Researcher: The target is a DUF3768 domain-containing protein from Sphingomonas: MPKDLRRAATIARLTEEFRFTGRGGEMYMTAGVAALPLATQRLIMDTVQLPGEFGPDNNPYFEGDFQAMTVHGHRVFWKIDYYPPDDDPSRDPDPADPAAVKRVLTIMLAEEY

The starting design is an 86-residue minibinder: EDIFRFNFSLDPGDVFSVEFRRFDDGTVSAVMRDSKGDVLFEATGSFDDDDFSFSVEVSKDFPDGLDLEDLLENLLLAFFFFLRRA

Here is the predicted structure of the unmutated complex.
Amino acid sequence: MPKDLRRAATIARLTEEFRFTGRGGEMYMTAGVAALPLATQRLIMDTVQLPGEFGPDNNPYFEGDFQAMTVHGHRVFWKIDYYPPDDDPSRDPDPADPAAVKRVLTIMLAEEY
Amino acid sequence: EDIFRFNFSLDPGDVFSVEFRRFDDGTVSAVMRDSKGDVLFEATGSFDDDDFSFSVEVSKDFPDGLDLEDLLENLLLAFFFFLRRA
């Protein structure tokens, strides 16, 4: 496997593990999402973990570390960003090394993007 | 030990945070803080199949203007996300 493809596969696997388990980073939910009914918020969270597996109303798009979806009539985005560990601005994050990156998942309404 | 951080806003610019810790013996702890870093409540418990159980200690200084039930609902969302496995 070419080196750049192997690196991309490693990043995708670590990102998927973070999305499924919450390990290795933080999650943020915007005020617009937090104001939705709890059942809607739960379905959004389920879709973030297992996109495409919930409900007849679930119609997510999948683009790796970003997804747009419609849940109970609300247009919702989520994205994963990479930051240096401990927010040290002198270090570049390395998404292929879990010890060299902090992942941040943000869940937001489309109008908040 | 696994650590998960969940943050949410009830109003723009007023961010609450929850820090979950999962220990090797299967126990879980959570601490919810307001935007100033002050502890609002702490929870401890464990995960069982499709349910989780926990006990909550609310800060004696819990602000009267905050809706404890609403904050606990957000804690439950975070537990569901953090404890869910495919």

Where do they meet?

Modeller: The binder's first strand pairs with the target's strand at M27 and M29. Its helix lies against the target's L38, Q41, R42, M45, D46 and Q49, and its D2 forms a salt bridge with target R23. All structures here are computed rather than measured, as is every verdict on whether a change helps binding.

Researcher: Taking that as the working design, does the binder change S9V give the target a stronger partner?

Modeller: No, a weaker one is predicted. S9, in the first strand, pairs its backbone with target M29 and rests against A31. Valine usually suits strands, but this mutant cannot be placed reliably, so the cause is unclear.

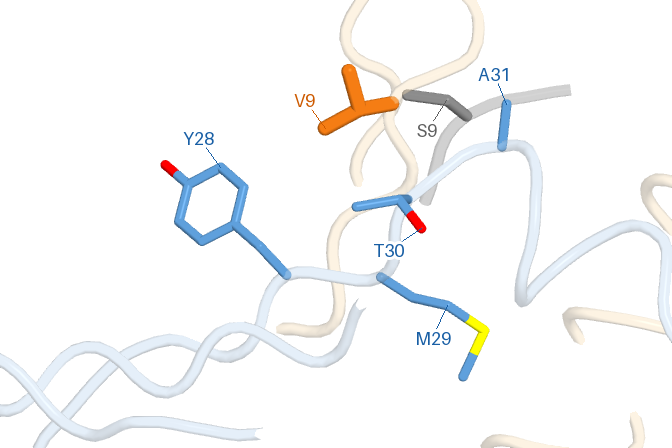
S9V near target Y28, M29, T30 and A31, with the old side chain gray, the new one orange and target residues blue. The close-ups each come from a single predicted structure, whose polar contacts are dashed; the text goes by what most predictions agree on, which may be fewer bonds.

Researcher: Is L10I an upgrade?

Modeller: No, a predicted downgrade. L10, next along the strand, only grazes target A31. The isoleucine mutant has no dependable placement, which so faint a contact does not explain.

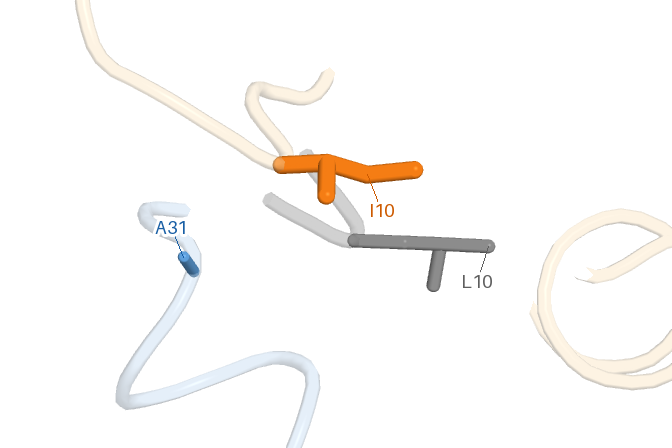
L10I beside target A31.

Researcher: Is N7H better, worse or the same for binding?

Modeller: Far better, as modelled. Histidine keeps this strand position's backbone pairing with target M27 and M29 and its packing on Y28. It trades an extra hydrogen bond to M27's backbone for one to target E26, against which it also packs. The ring probably suits both neighbours, being flat and polar. Binder R84 and R85 gain contacts too. This becomes the working design.

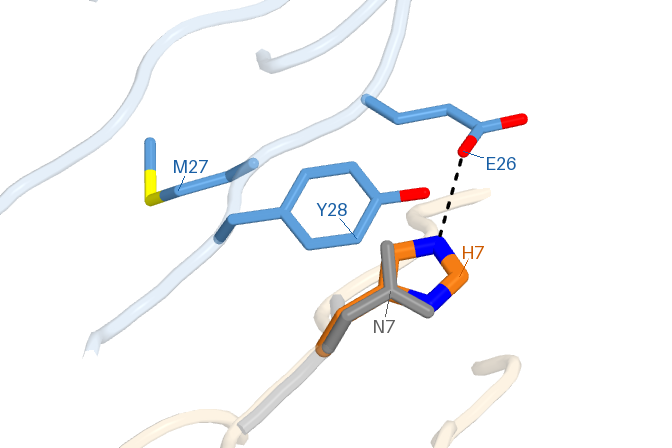
N7H with target E26, M27 and Y28.

Researcher: Do F52L, F80E and R85N together make a stronger partner?

Modeller: Yes, a stronger one is predicted. On the helix, E80 turns packing against target R42 into a salt bridge. In the tail, N85 hydrogen-bonds to target F20's backbone instead of T21's and removes a positive charge near target R23. Strand position 52 makes no lasting contact either way. Better charge matching is plausible, though no single change can be credited. All three carry forward.

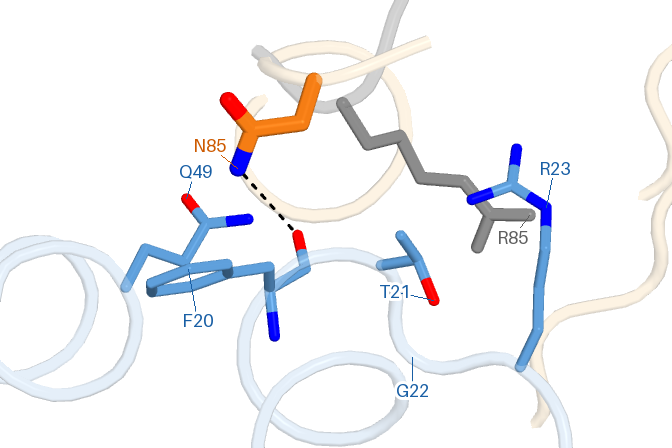
R85N with target F20, T21, G22, R23 and Q49.

Researcher: Is F4Y an upgrade?

Modeller: No, a computed downgrade. F4, in the first strand, covers target G22 and M27. Tyrosine hydrogen-bonds to target R23 but leaves M27, while binder F6 loses target M45. The methionine packing seems worth more than the new bond.

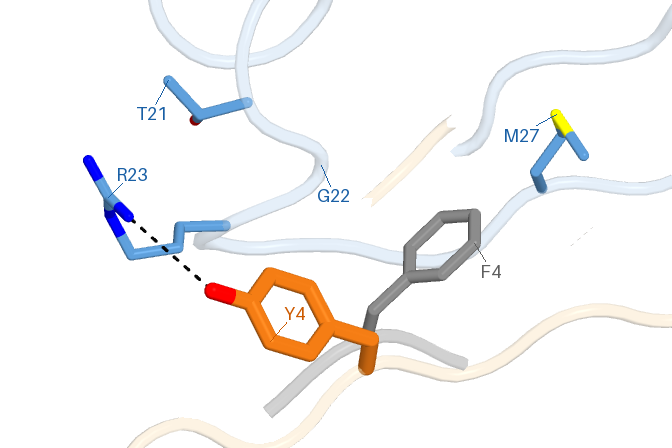
F4Y with target T21, G22, R23 and M27.

Researcher: How does F4Y with F81Y and F82R compare with the working design?

Modeller: Far worse in the prediction, with no trustworthy arrangement of the complex. On the helix, F81 had nestled against target M27, M45, V48 and Q49, while F82 brushed T21. Polar groups may disturb that greasy patch, but F4Y already hurts alone and the others' shares are unknown.

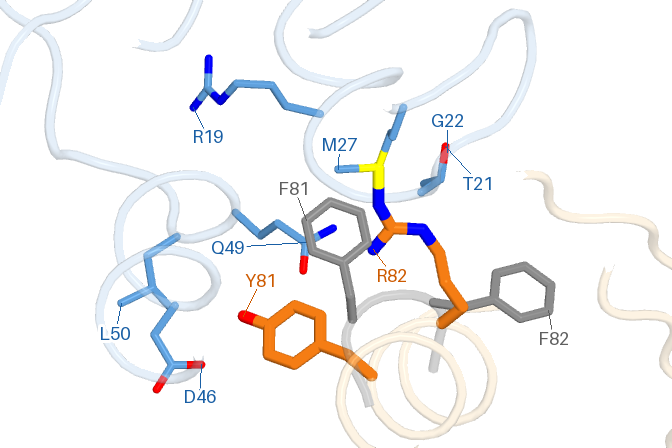
F81Y and F82R with target R19, T21, G22, M27, D46, Q49 and L50.

Researcher: Does D2Y make a stronger partner?

Modeller: No, a roughly equivalent one is predicted. At the start of the strand, tyrosine gives up the salt bridge to target R23, still packs there, and hydrogen-bonds to target T21's backbone. The exchange may roughly balance. D2 stays.

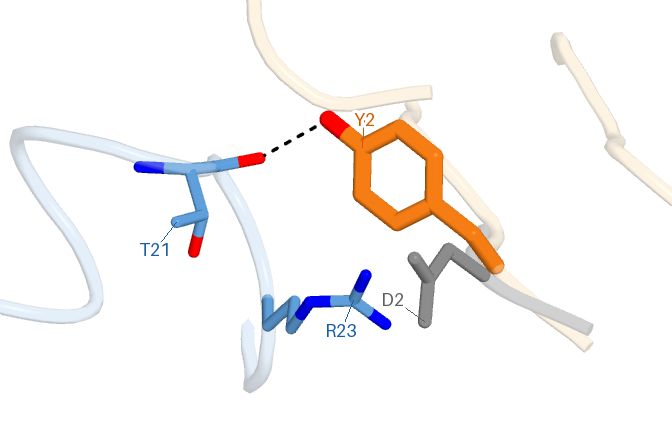
D2Y with target T21 and R23.

Researcher: Is L10K with F81P and F82L an upgrade?

Modeller: No, a large predicted downgrade, with no reliable binding position. Proline removes F81's ring from the target's methionines and tends to break helices, making it a suspect. L10 and F82 had only marginal contacts, but their changes may contribute.

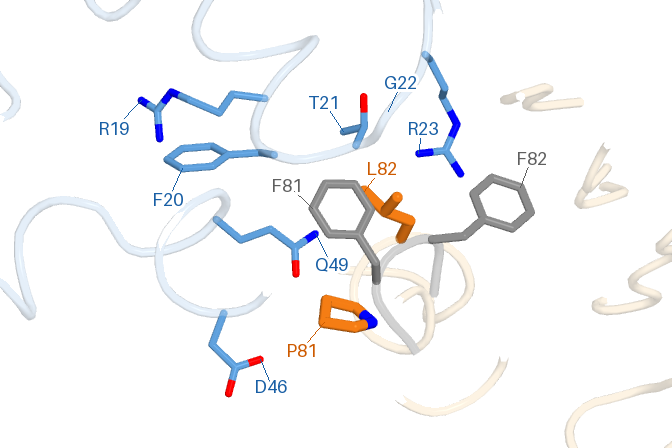
F81P and F82L, laid onto the earlier design's pose, with target R19, F20, T21, G22, R23, D46 and Q49.

Researcher: Is E80Y better, worse or the same?

Modeller: Far worse, as computed. Tyrosine packs on target R42 and D46 and hydrogen-bonds to D46, but the salt bridge to R42 goes. Binder F6 also loses target M45, and binder R84 stops packing on Q49. This helix position apparently favors an acid over a ring.

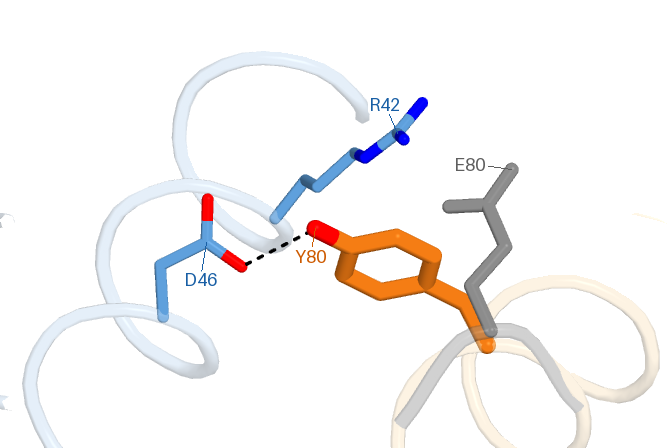
E80Y with target R42 and D46.

Researcher: Do L10A, E80G and R84L make a stronger partner?

Modeller: No, a much weaker one is predicted. The helix loses its salt bridges from E80 to target R42 and from R84 to target D46. A10 has no lasting contact, and binder S9 unpairs from target M29. Both helix and strand seem to loosen, though the causes cannot be separated.

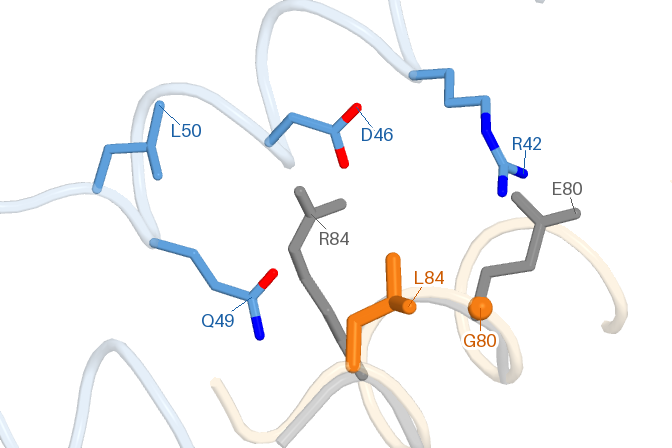
R84L and E80G with target R42, D46, Q49 and L50.

Researcher: Is N74R an upgrade?

Modeller: Yes, a predicted upgrade. N74, on the helix, hardly reaches target Q41. Arginine hydrogen-bonds to target A34's backbone, and binder E73 gains packing on target L38. The longer side chain probably helps secure this part of the helix. R74 joins the working design.

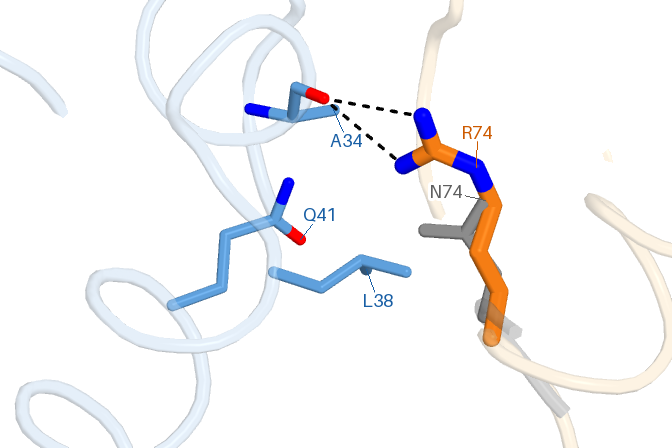
N74R with target A34, L38 and Q41.

Researcher: How does F6Y with F8H and R84N compare?

Modeller: Far worse, as modelled. In the strand, Y6 keeps target M27 and M29 but loses M45, and position 8 still only skims M29. N84 drops the salt bridge to target D46 and bonds to target F20's backbone, which binder N85 releases. Lost packing and lost charge pairing could both matter.

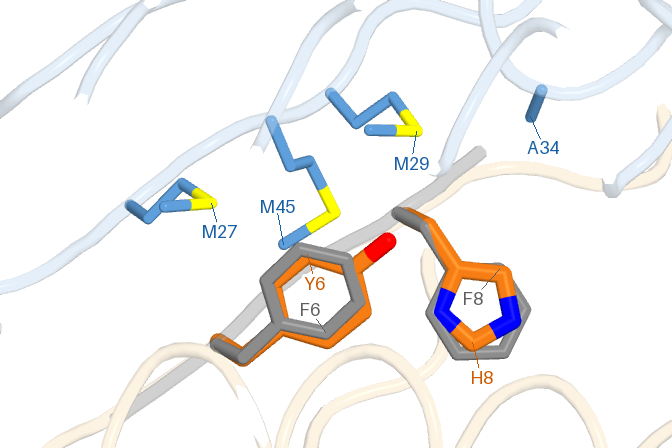
F6Y and F8H with target M27, M29, A34 and M45.

Researcher: Does D49N make a stronger partner?

Modeller: No, an equivalent one is expected. This binder loop position has no persistent target contact with either residue, so its charge probably matters little. D49 stays.

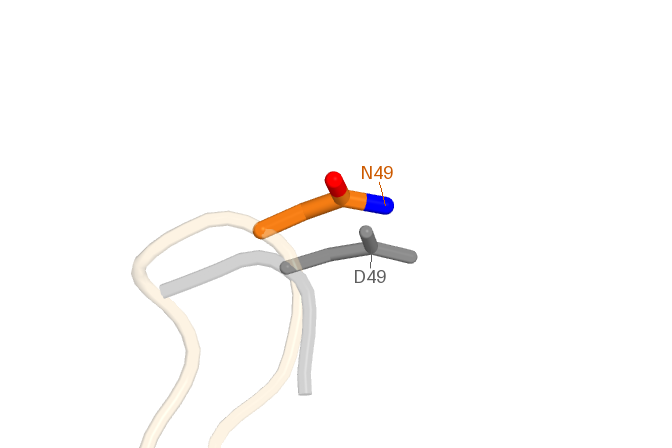
D49N, with no target residue close enough to be drawn.

Researcher: Is F4Q with P12Y and F81Q an upgrade?

Modeller: No, a computed downgrade. Both glutamines leave target M27, and Q81 hydrogen-bonds to target D46 instead. Binder positions 6, 77 and 81 all lose target M45, while loop position 12 loses target A31. New polar contacts seem not to repay the lost hydrophobic packing.

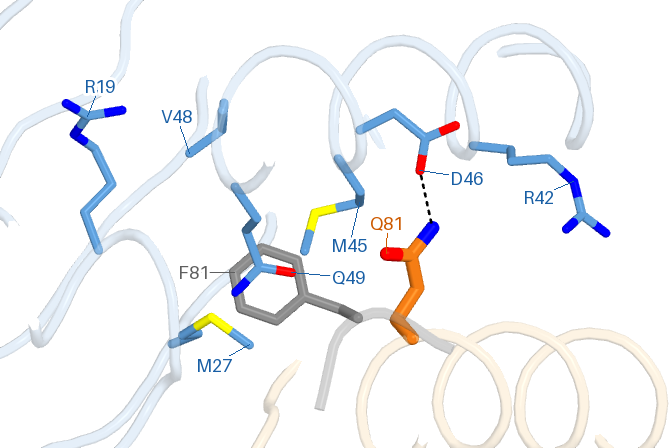
F81Q with target R19, M27, R42, M45, D46, V48 and Q49.

Researcher: Is A86N better, worse or the same?

Modeller: About the same, by prediction. The binder's last residue goes from grazing target R23 to hydrogen-bonding with it and with T21's backbone. Bonds at a chain end may gain little over bonds to water. A86 stays.

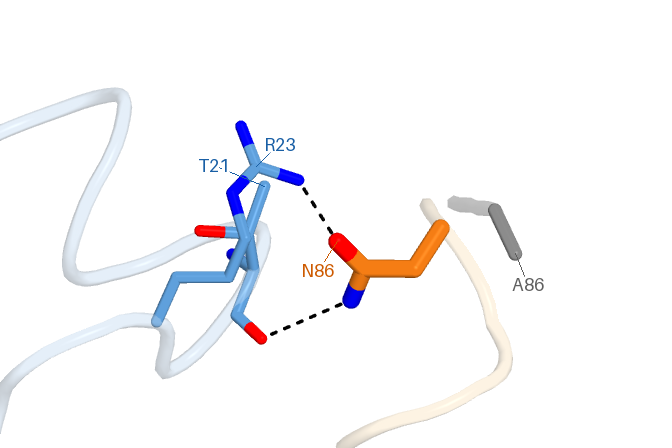
A86N with target T21 and R23.

Researcher: Do D2M, E73T and F82S make a stronger partner?

Modeller: No, a weaker one is predicted. M2 packs on target R23 without a salt bridge, S82 loses F82's packing on R23, and T73 keeps target L38. Binder P12 and L77 also shed contacts. Since D2Y was tolerated, the salt bridge alone is an unlikely explanation.

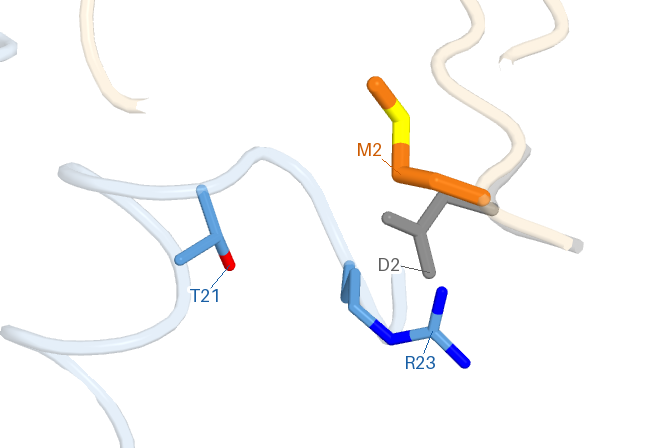
D2M with target T21 and R23.

Researcher: Is R22N with R74E and N85D an upgrade?

Modeller: No, a large predicted downgrade. E74 hydrogen-bonds to target Q41 instead of A34's backbone, and D85 loses the bond to target F20's backbone. Neither acid can normally donate a hydrogen bond to a backbone carbonyl, which may explain this. Binder strand position 22 stays out of steady contact, but its effect is not isolated.

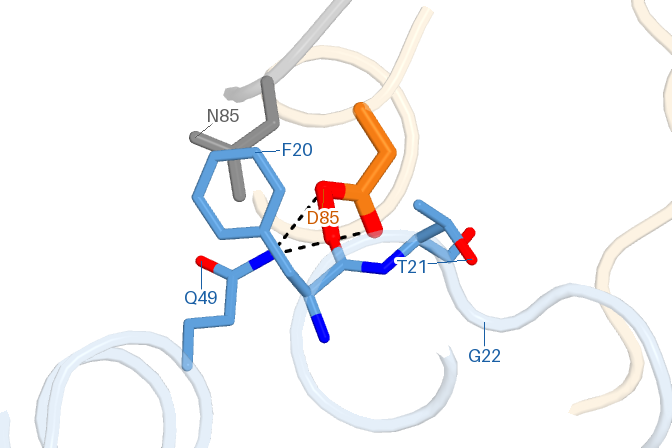
N85D with target F20, T21, G22 and Q49.

Researcher: Which design is best overall?

Modeller: The one carrying N7H, F52L, N74R, F80E and R85N, predicted to bind far better than the start: EDIFRFHFSLDPGDVFSVEFRRFDDGTVSAVMRDSKGDVLFEATGSFDDDDLSFSVEVSKDFPDGLDLEDLLERLLLAFEFFLRNA

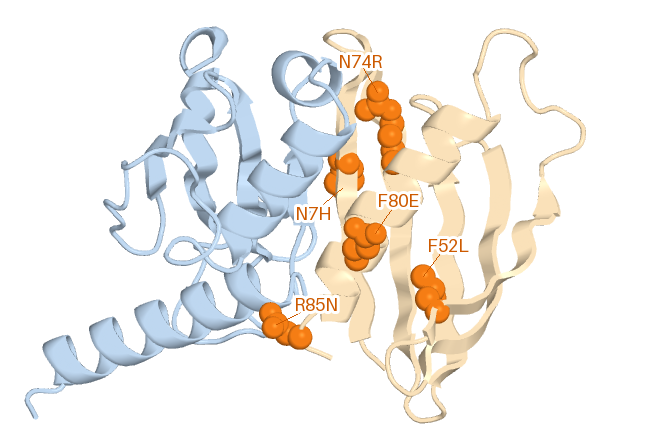
The final complex, with the target pale blue, the binder pale orange and side chains that differ from the start as orange spheres.

Researcher: What does this target want from a binder?

Modeller: The predictions favor a strand paired with target M27 and M29, with histidine at binder position 7 reaching target E26 and Y28. They favor hydrophobic side chains at binder 4, 6, 77 and 81 over the patch around target M27 and M45. Along the helix, they favor an acid at 80 for target R42 and arginines at 74 and 84 for target A34's backbone and D46, followed by asparagine at 85 for F20's backbone. The evidence for 6, 81, 84 and 85 comes from combined changes, and for 77 from contacts alone.

Binder positions 2, 49 and 86 tolerate the single changes tried. The predictions argue against valine at 9, isoleucine at 10, and giving up methionine packing or the helix's salt bridges for extra hydrogen bonds.